Biochemist: An arginine juts from a loop of our target, the phage gp6-like head-tail connector protein from Hyphomicrobiales, into the binding site of an antibody Fv.

The target sequence is: MALVTVDQVNLALRLELVDADERIPDIELKISQAEDAVIDYLKKPDHGWDQTTVPGRVSAAILLVIQSLLDVADTGGLLPGLGSGDPKNPVVALLYRLRDPAIA

The starting Fv is: VH: QVQLVQSGGEVKKPGASVKVSCKASGYTEDLYFLSWVRQAPGQGLEWMGWILSLLGLKKYAQKVQGRVSMTIDTHTSTANMELRSLRSDDTAVYYCAKEVVPLSPDPDEDGRDVWGQGTTVTVSS VL: DVVMTQSPLSLPVTLGQPASISCRSSQSVPEYHGTIDFSWFQQRPGQSPRRLIYKASNRDSGVPDRFSGSGSGTDFTLKISRVEAEDVGVYYCMQLHNGLWTFGGGTKVEIK

Co-folded model of the target and the binder:
Amino acid sequence: MALVTVDQVNLALRLELVDADERIPDIELKISQAEDAVIDYLKKPDHGWDQTTVPGRVSAAILLVIQSLLDVADTGGLLPGLGSGDPKNPVVALLYRLRDPAIA
Amino acid sequence: QVQLVQSGGEVKKPGASVKVSCKASGYTEDLYFLSWVRQAPGQGLEWMGWILSLLGLKKYAQKVQGRVSMTIDTHTSTANMELRSLRSDDTAVYYCAKEVVPLSPDPDEDGRDVWGQGTTVTVSS
Amino acid sequence: DVVMTQSPLSLPVTLGQPASISCRSSQSVPEYHGTIDFSWFQQRPGQSPRRLIYKASNRDSGVPDRFSGSGSGTDFTLKISRVEAEDVGVYYCMQLHNGLWTFGGGTKVEIK
């Protein structure tokens, strides 16, 4: 189930898409990749979330990963450092409280 | 209800720097753009840049690129805009404005319809 | 880059009569799923600006239904069906272009 939409990516990253924009299939792929990476980091494959129930910090982390994937020159290794839990990784910084048991 | 309260007016000399602060009161955990817009006396609105909360992404207007810095301190809910190397044509009222990105289940906060009261910056020799 | 040209620059109107403000973009404003990232703002005397219309035609929360926006491509219009005294002020169009907001020059509405 998609947690963020192309419309949300367009607004948050100010992509200025047009109808039938050639970039849309690539954005959809990157949404899928980013959602998978973030959910894997959280260790929540059965999260049960949808677009209305997903925590805001999870959506923000997905957007950050999408931005990194769209801007290859500035990726800086966001995905490679994610699995190690490096606190300097901005995705880790957004999400580490959700890995703690006290935060839903 | 969110309110944006800006720092007080300032008088500066050419070549100095000014920092204008913008403090949000109320609920601020949403993903939002915080934009800065200025208005010279008797003139229209001129957009200066935005910063995206939580993600820290920024974009500056070309006219002020290289002289401006924008930050958000999420702990204090305070945004800051610093403009360096001031010139007389930087004399203006500086506004901050908030636009909520609709990633939360509360869609009634669409756009940037929350503005600060404005901060007058006067640059004179 | 994009130039936003508003007309008229000054619009004297009679109370209770309609008013119309035009904004022309030097380049076509992108459209996505029927949505156009184009807005209208009002600035009353001595006040901060406020958004009236977003996405070309949607009224913002609390905006009276006498305000309406329309247009696509390069030509956009703000209409006030019956001008009231509180509508005095300067009106600005604005679009997103290359990640930047670009304002029009403004249209001053005054009662006369």

What surrounds that arginine?

Structural biologist: The structures and binding effects here are model predictions, not experimental findings. Target Arg14 forms a salt bridge with heavy-chain Glu99 and lies against heavy-chain Phe33 and Trp50 and light-chain Leu96. Numbering is sequential along each chain. Binder residues carry a heavy-chain or light-chain label, and the residues they contact are the target's.

Biochemist: Take heavy-chain F33D+L54Q+P102H with light-chain Y32M. The old heavy-chain residues touch Ala12 and Arg14, Leu94, and Leu11 respectively. The light-chain tyrosine hydrogen-bonds to Asp7 and meets Leu17, Val18 and Ile24. Is binding better or worse?

Structural biologist: Predicted to be far worse, so the start remains our working design. No reliable pose emerges, leaving no contacts to explain why.

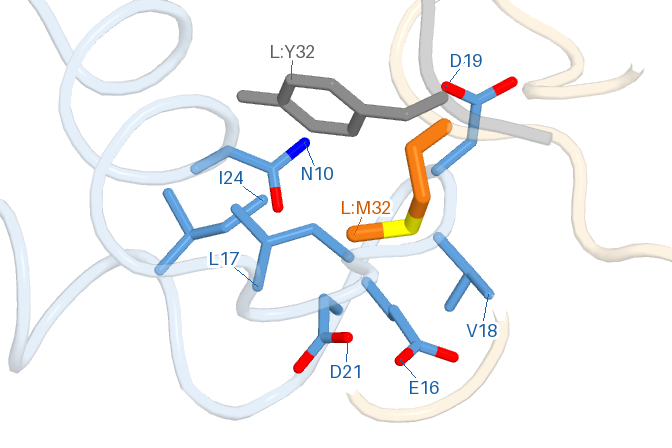
Light-chain Y32M is overlaid on the earlier pose near target Leu17, Val18 and Ile24, with the old side chain gray, the new orange and the target's residues blue. These views use one predicted model apiece and draw its polar contacts as dashes; the text follows the consensus of the predictions, so the two can differ.

Biochemist: Would I regret ordering heavy-chain L57K+E99I with light-chain G34I? The leucine grazes Leu13 and Gln67, the glutamate pairs with Arg14, and the glycine has no lasting contact.

Structural biologist: Probably; predicted binding is far worse, again without a dependable pose. Removing the arginine's charge partner is a plausible cause, though not an isolated one.

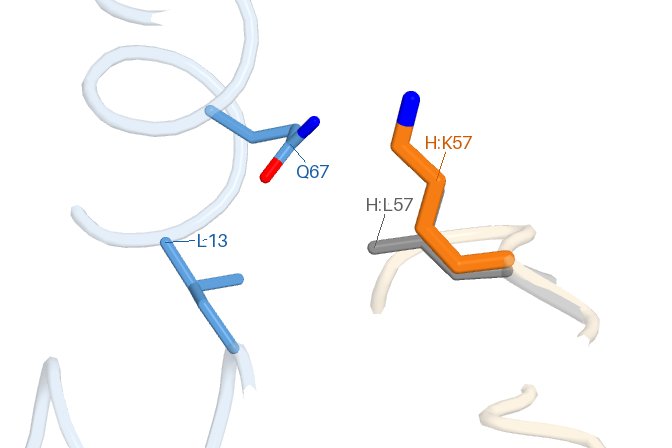
Heavy-chain L57K is overlaid on the earlier pose beside target Leu13 and Gln67.

Biochemist: Heavy-chain Phe33, in CDR-H1, rests on Ala12 and Arg14. Is F33H beneficial, detrimental or neutral?

Structural biologist: Beneficial in the prediction, and it enters the working design. Histidine keeps both contacts and hydrogen-bonds to the Ala12 backbone, so a ring with polar atoms seems to suit this spot. Elsewhere, heavy-chain Glu29 gains a salt bridge with Arg57 and heavy-chain Leu55 reaches Leu63, while heavy-chain Pro102 leaves Leu11.

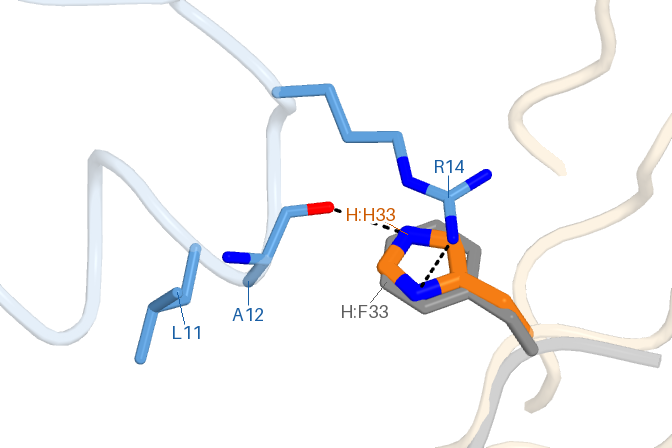
Heavy-chain F33H is shown with target Leu11, Ala12 and Arg14.

Biochemist: Does heavy-chain L55M with light-chain H33L+L96K leave affinity intact? Heavy-chain Leu55 covers Ala60, Leu63 and Leu64. Light-chain His33 hydrogen-bonds to Asp7 and Asp19, and light-chain Leu96 touches Arg14 and Glu16.

Structural biologist: No, predicted affinity drops sharply. The methionine lies against Leu13 and Leu64, the histidine's Asp7 bond disappears, and the lysine puts positive charge beside Arg14. Repulsion and the lost bond may both contribute.

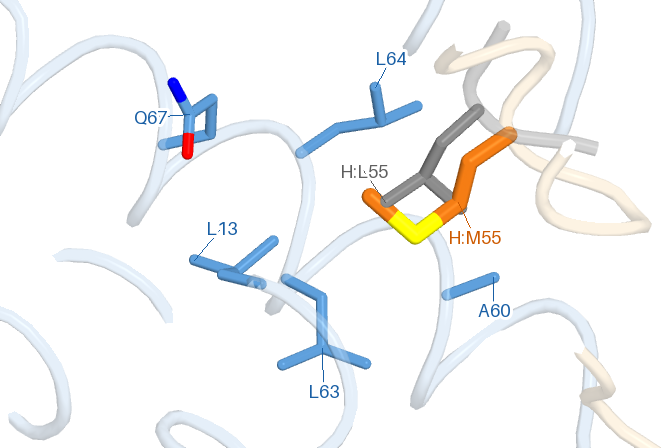
Heavy-chain L55M is shown with target Leu13, Ala60, Leu63 and Leu64.

Biochemist: Consider heavy-chain L57K with light-chain P30V+Y32F. The leucine touches Gln67, the proline skims Leu17 and Val18, and the tyrosine contacts that pair while bonding to Asp7. Better or worse?

Structural biologist: Better, as modelled, and all three carry forward. The phenylalanine settles among Val6, Asp7, Asn10, Leu17, Val18, Asp19 and Ile24. The valine meets Glu16 and Val18, the lysine meets Leu13, and heavy-chain Leu55 gains a backbone hydrogen bond to Gln67. Shedding the hydroxyl may let the ring sit more snugly, but the credit belongs to the group.

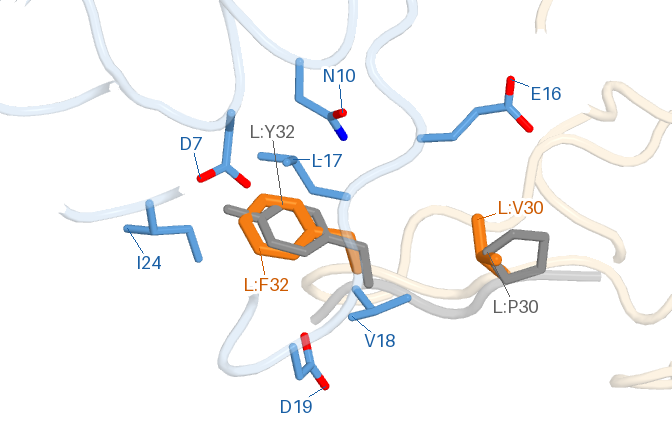
Light-chain P30V+Y32F is shown with target Asp7, Glu16, Leu17, Val18 and Ile24.

Biochemist: Light-chain Asn98, in CDR-L3, hydrogen-bonds to Glu16 through its backbone. Would I regret N98K?

Structural biologist: Not really; predicted binding is about unchanged, and the working design keeps asparagine. The bond persists, presumably because it needs no particular side chain.

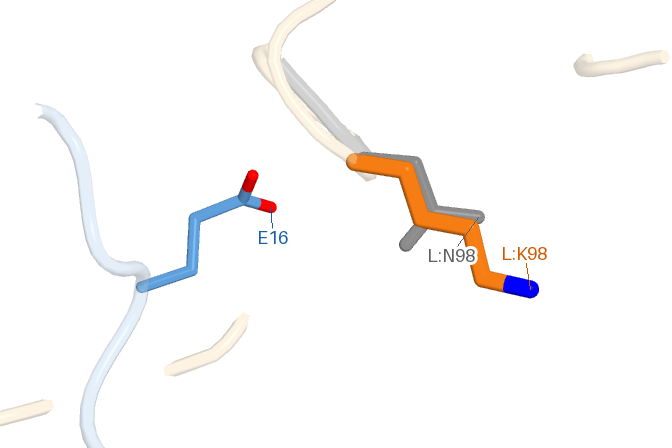
Light-chain N98K is shown beside target Glu16.

Biochemist: Choose a label for heavy-chain K57Y with light-chain F32L+L96V+N98D. The lysine touches Leu13, the phenylalanine the patch around Leu17, the leucine Arg14 and Glu16, and the asparagine Glu16.

Structural biologist: Strongly detrimental, by prediction. This variant cannot be placed on the target with confidence, so the cause stays unclear.

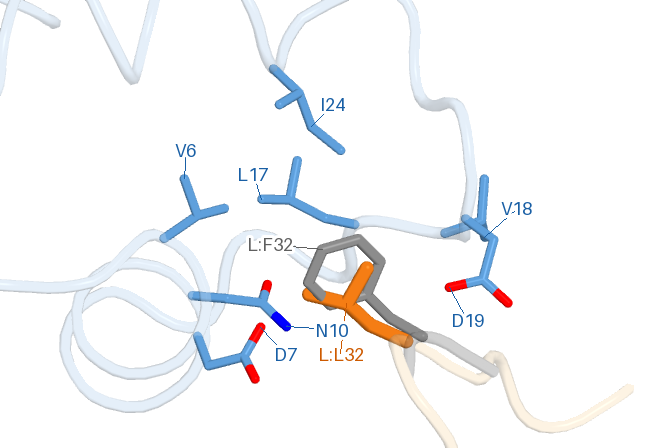
Light-chain F32L is shown with target Val6, Leu17, Val18 and Ile24.

Biochemist: Does affinity survive heavy-chain D30H+L54A+P102L with light-chain L96D? The heavy-chain aspartate has no regular partner, the leucine brushes Ala60 and Leu94, and the proline now touches Leu11. Light-chain Leu96 still flanks Arg14 and Glu16.

Structural biologist: No, computed affinity falls steeply, even though the new aspartate forms a salt bridge with Arg14. The histidine reaches Gly56 and the alanine Leu64, but heavy-chain Leu102 has no stable contact, and heavy-chain Leu55 loses Leu63 and its Gln67 bond. Those losses may outweigh the added charge pair.

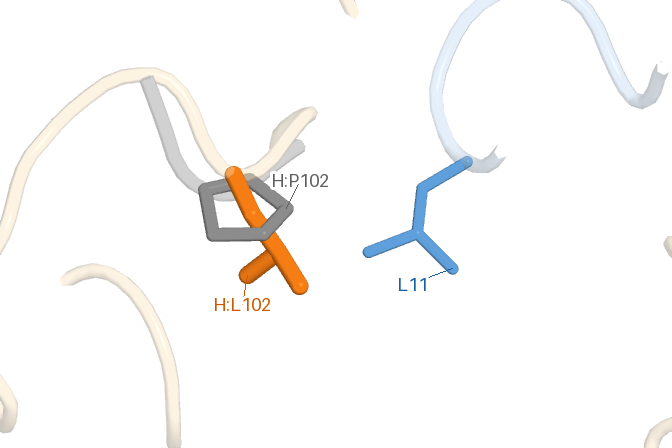
Heavy-chain P102L is shown with target Leu11.

Biochemist: What about heavy-chain L103I with light-chain F32S+N98S? The leucine touches Ser59 and bonds through its backbone to Gln8, the phenylalanine fills the Leu17 patch, and the asparagine bonds to Glu16. Better or worse?

Structural biologist: Far worse in the model. The isoleucine keeps only Ser59, while light-chain Ser98 preserves the Glu16 bond. Light-chain Ser32 hydrogen-bonds to Asn10 and the Leu17 backbone, but probably cannot replace the ring's broad nonpolar surface. Light-chain His33 also loses its Asp19 bond.

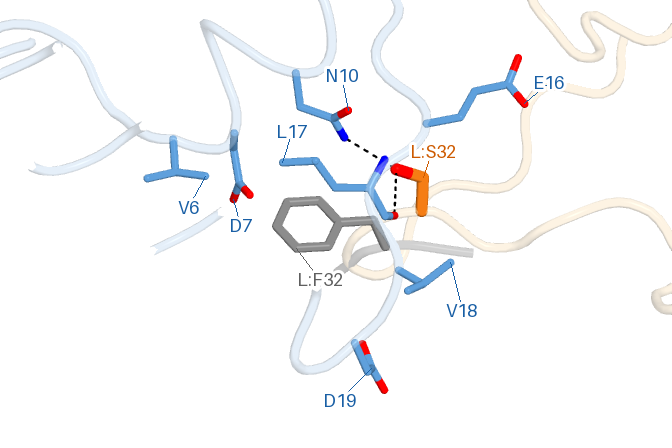
Light-chain F32S is shown with target Asn10, Glu16 and Leu17.

Biochemist: Would I regret heavy-chain P105R with light-chain F32L+G99N? The proline rests on Thr52, the phenylalanine occupies that same patch, and the glycine's backbone bonds to Glu16.

Structural biologist: Not really; expected binding is about equal, and the working design stands. The new arginine only grazes Gln51. The leucine covers just Leu17 and Val18, adding a bond between its backbone and that of Leu17. The asparagine adds hydrogen bonds to Glu16 and the Arg14 backbone, which may offset the reduced packing.

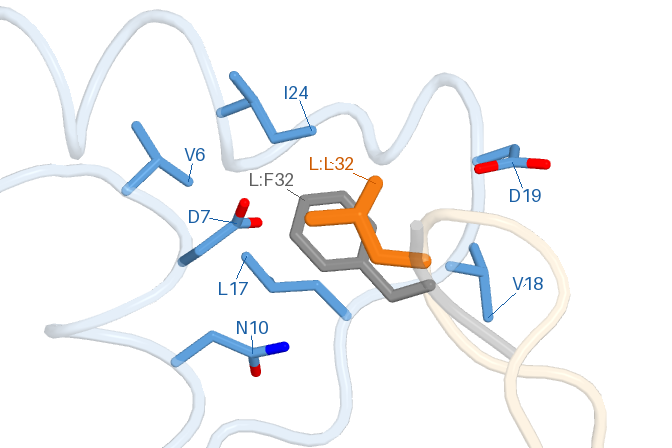
Light-chain F32L is shown among target Asn10, Leu17, Val18 and Ile24.

Biochemist: Which label fits heavy-chain L55V with light-chain N98K+W101E? The leucine contacts Leu63, Leu64 and Gln67, the asparagine bonds to Glu16, and the tryptophan lies against Arg14.

Structural biologist: Beneficial, as predicted, and this becomes the working design. The glutamate forms a salt bridge with Arg14, and the Glu16 bond stays. The valine keeps the packing without the backbone bond to Gln67, which now hydrogen-bonds to heavy-chain Lys57. Since light-chain N98K alone was neutral, the charge pair is a tempting explanation, but the valine could matter too.

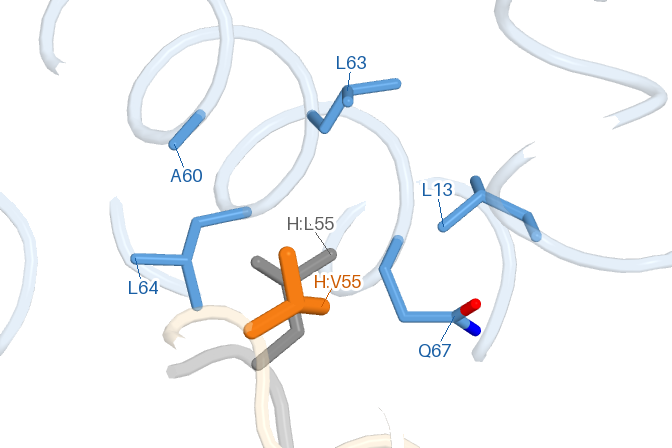
Heavy-chain L55V is shown with target Leu63, Leu64 and Gln67.

Biochemist: Is affinity intact after heavy-chain K57L+E99W with light-chain V30H? The lysine hydrogen-bonds to Gln67 and the Leu13 backbone, the glutamate pairs with Arg14, and the valine touches Glu16 and Val18.

Structural biologist: No, predicted affinity drops. The leucine keeps its neighbours without those bonds, and the tryptophan hardly reaches Arg14. The histidine bonds to the backbones of Glu16 and Leu17, apparently too little to repay the lost polar interactions.

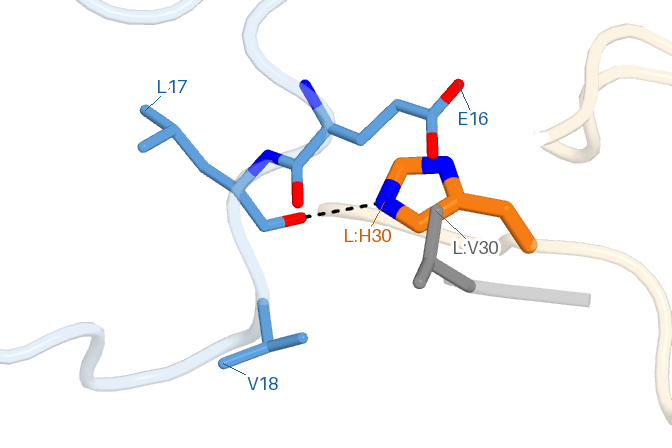
Light-chain V30H is shown with target Glu16, Leu17 and Val18.

Biochemist: Heavy-chain Leu54, in CDR-H2, sits against Ala60. Does L54M bind better or worse?

Structural biologist: Neither; modelled binding looks about equal, so leucine stays. Methionine touches Leu94 as well as Ala60, suggesting that either nonpolar side chain serves.

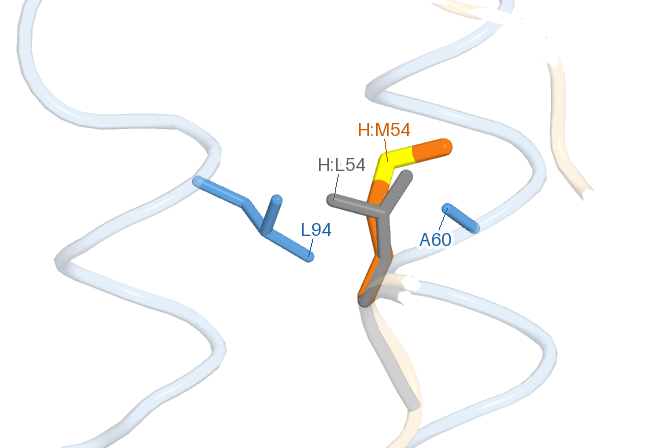
Heavy-chain L54M is shown with target Ala60 and Leu94.

Biochemist: Would I regret ordering heavy-chain P102T with light-chain G99R+E101L? The proline lightly contacts Gln8 and Leu11, the glycine bonds to Glu16, and the glutamate pairs with Arg14.

Structural biologist: Probably; binding is predicted to worsen. The threonine finds no steady partner, and the new arginine keeps the Glu16 bond while adding one to the Arg14 backbone. However, Arg14 loses its light-chain salt bridge and a hydrogen bond with heavy-chain His33, which is the likely cost.

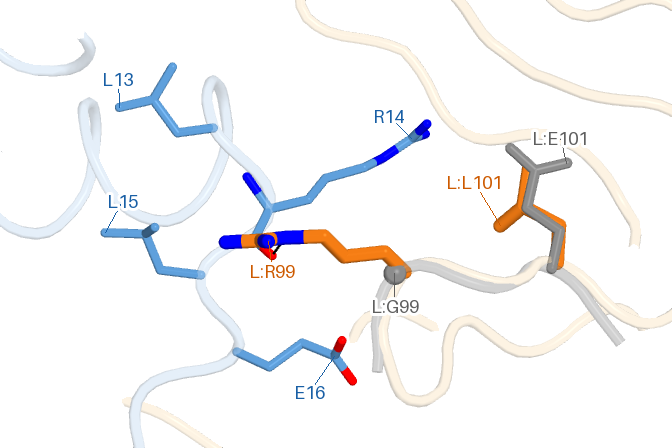
Light-chain G99R+E101L is shown with target Arg14 and Glu16.

Biochemist: Give me a label for heavy-chain H33K+L54V+L103Y with light-chain K98N. The histidine bonds to Ala12 and Arg14, the first leucine touches Ala60, the second Gln8, Ser59 and Leu63, and the lysine bonds to Glu16.

Structural biologist: Detrimental, by a large predicted margin. The valine meets Leu64, the tyrosine lies along Gly56, Ser59 and Ala60, and the Glu16 bond holds. Heavy-chain Lys33 brings positive charge beside Arg14, whose salt bridge with light-chain Glu101 breaks. I suspect repulsion, though nothing isolates it.

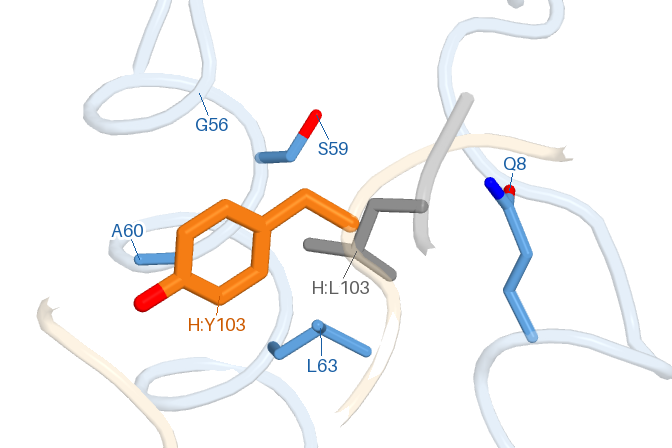
Heavy-chain L103Y is shown with target Gln8, Gly56, Ser59 and Ala60.

Biochemist: Does heavy-chain V101L+L103F+S104P+P107S, all in CDR-H3, leave affinity intact? The valine touches Ala12, and the leucine Gln8, Ser59 and Leu63. The serine skims Gln8 and Gln51, and the proline has no consistent contact.

Structural biologist: Predicted affinity actually increases, and all four join the working design. The new leucine spans Leu11 and Ala12. The phenylalanine covers Gln8, Ala12, Ser59 and Leu63, giving up the backbone bond to Gln8. The new proline takes over Thr52 from heavy-chain Pro105, while the new serine stays unengaged. Heavy-chain Leu31 also gains Ala60 and Leu63, and heavy-chain Leu52 gains Ala12. Fuller nonpolar coverage of the helices probably explains the joint gain.

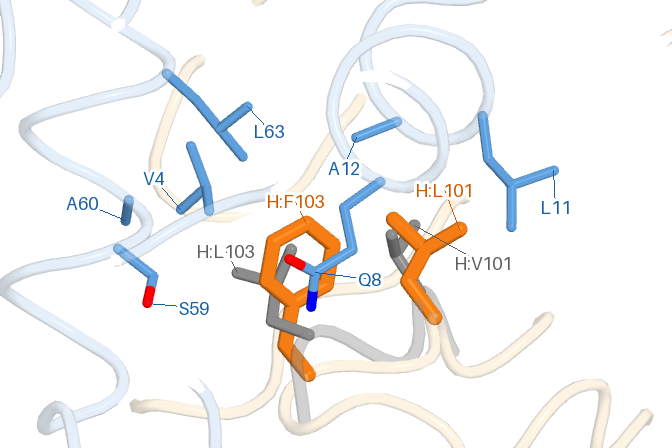
Heavy-chain V101L+L103F is shown with target Gln8, Leu11, Ala12, Ser59 and Leu63.

Biochemist: With heavy-chain Leu52 resting on Ala12, is L52Y better or worse?

Structural biologist: Far worse, the model predicts. The tyrosine meets Leu13 instead, and its CDR-H2 neighbours rearrange. Heavy-chain Val55 trades Leu63 for Gln67, and heavy-chain Lys57 loses its Leu13 packing and Gln67 bond. The ring seems too bulky here.

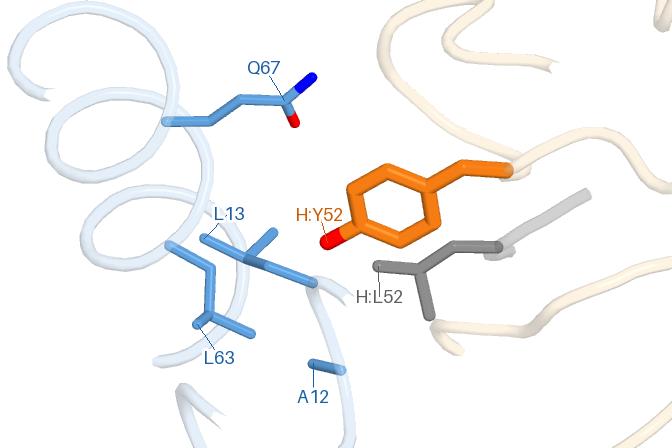
Heavy-chain L52Y is shown with target Ala12, Leu13, Leu63 and Gln67.

Biochemist: Which design comes out best overall?

Structural biologist: The one carrying heavy-chain F33H+L55V+L57K+V101L+L103F+S104P+P107S and light-chain P30V+Y32F+N98K+W101E, predicted to bind far better than the start, with a confidently modelled interface.

Its sequence is: VH: QVQLVQSGGEVKKPGASVKVSCKASGYTEDLYHLSWVRQAPGQGLEWMGWILSLVGKKKYAQKVQGRVSMTIDTHTSTANMELRSLRSDDTAVYYCAKEVLPFPPDSDEDGRDVWGQGTTVTVSS VL: DVVMTQSPLSLPVTLGQPASISCRSSQSVVEFHGTIDFSWFQQRPGQSPRRLIYKASNRDSGVPDRFSGSGSGTDFTLKISRVEAEDVGVYYCMQLHKGLETFGGGTKVEIK

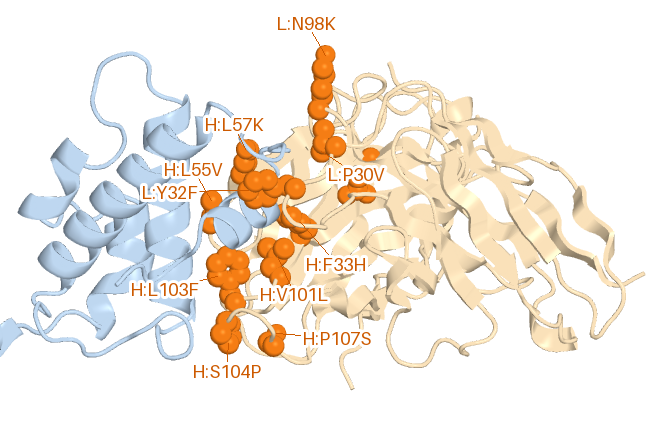
The whole final complex shows the target in pale blue and the binder in pale orange, with side chains that differ from the start as orange spheres.

Biochemist: So what does this target want from a binder?

Structural biologist: Around Arg14, the predictions favor glutamates at heavy-chain 99 and light-chain 101, histidine at heavy-chain 33, and packing from heavy-chain Trp50 and light-chain Leu96. Only the histidine's benefit is isolated; the other gains come in groups.

Over the helical surface around Ala12, Ala60 and Leu63, they favor nonpolar side chains at heavy-chain 31, 52, 54, 55, 101 and 103, with heavy-chain Lys57 bonding to Leu13 and Gln67. The Leu17 patch suits phenylalanine at light-chain 32, though leucine is tolerated in one combination, and light-chain His33 holds Asp7. Light-chain 98 and 99 bond to Glu16 through their backbones, leaving some freedom of side chain.

The predictions argue against lysine next to the Arg14 side chain, removing its acidic partners, a small polar residue at light-chain 32, and tyrosine at heavy-chain 52. Every variant replacing light-chain Leu96 also fares far worse, even one gaining a salt bridge, so the favored approach is to add polar contacts while preserving the packing around them.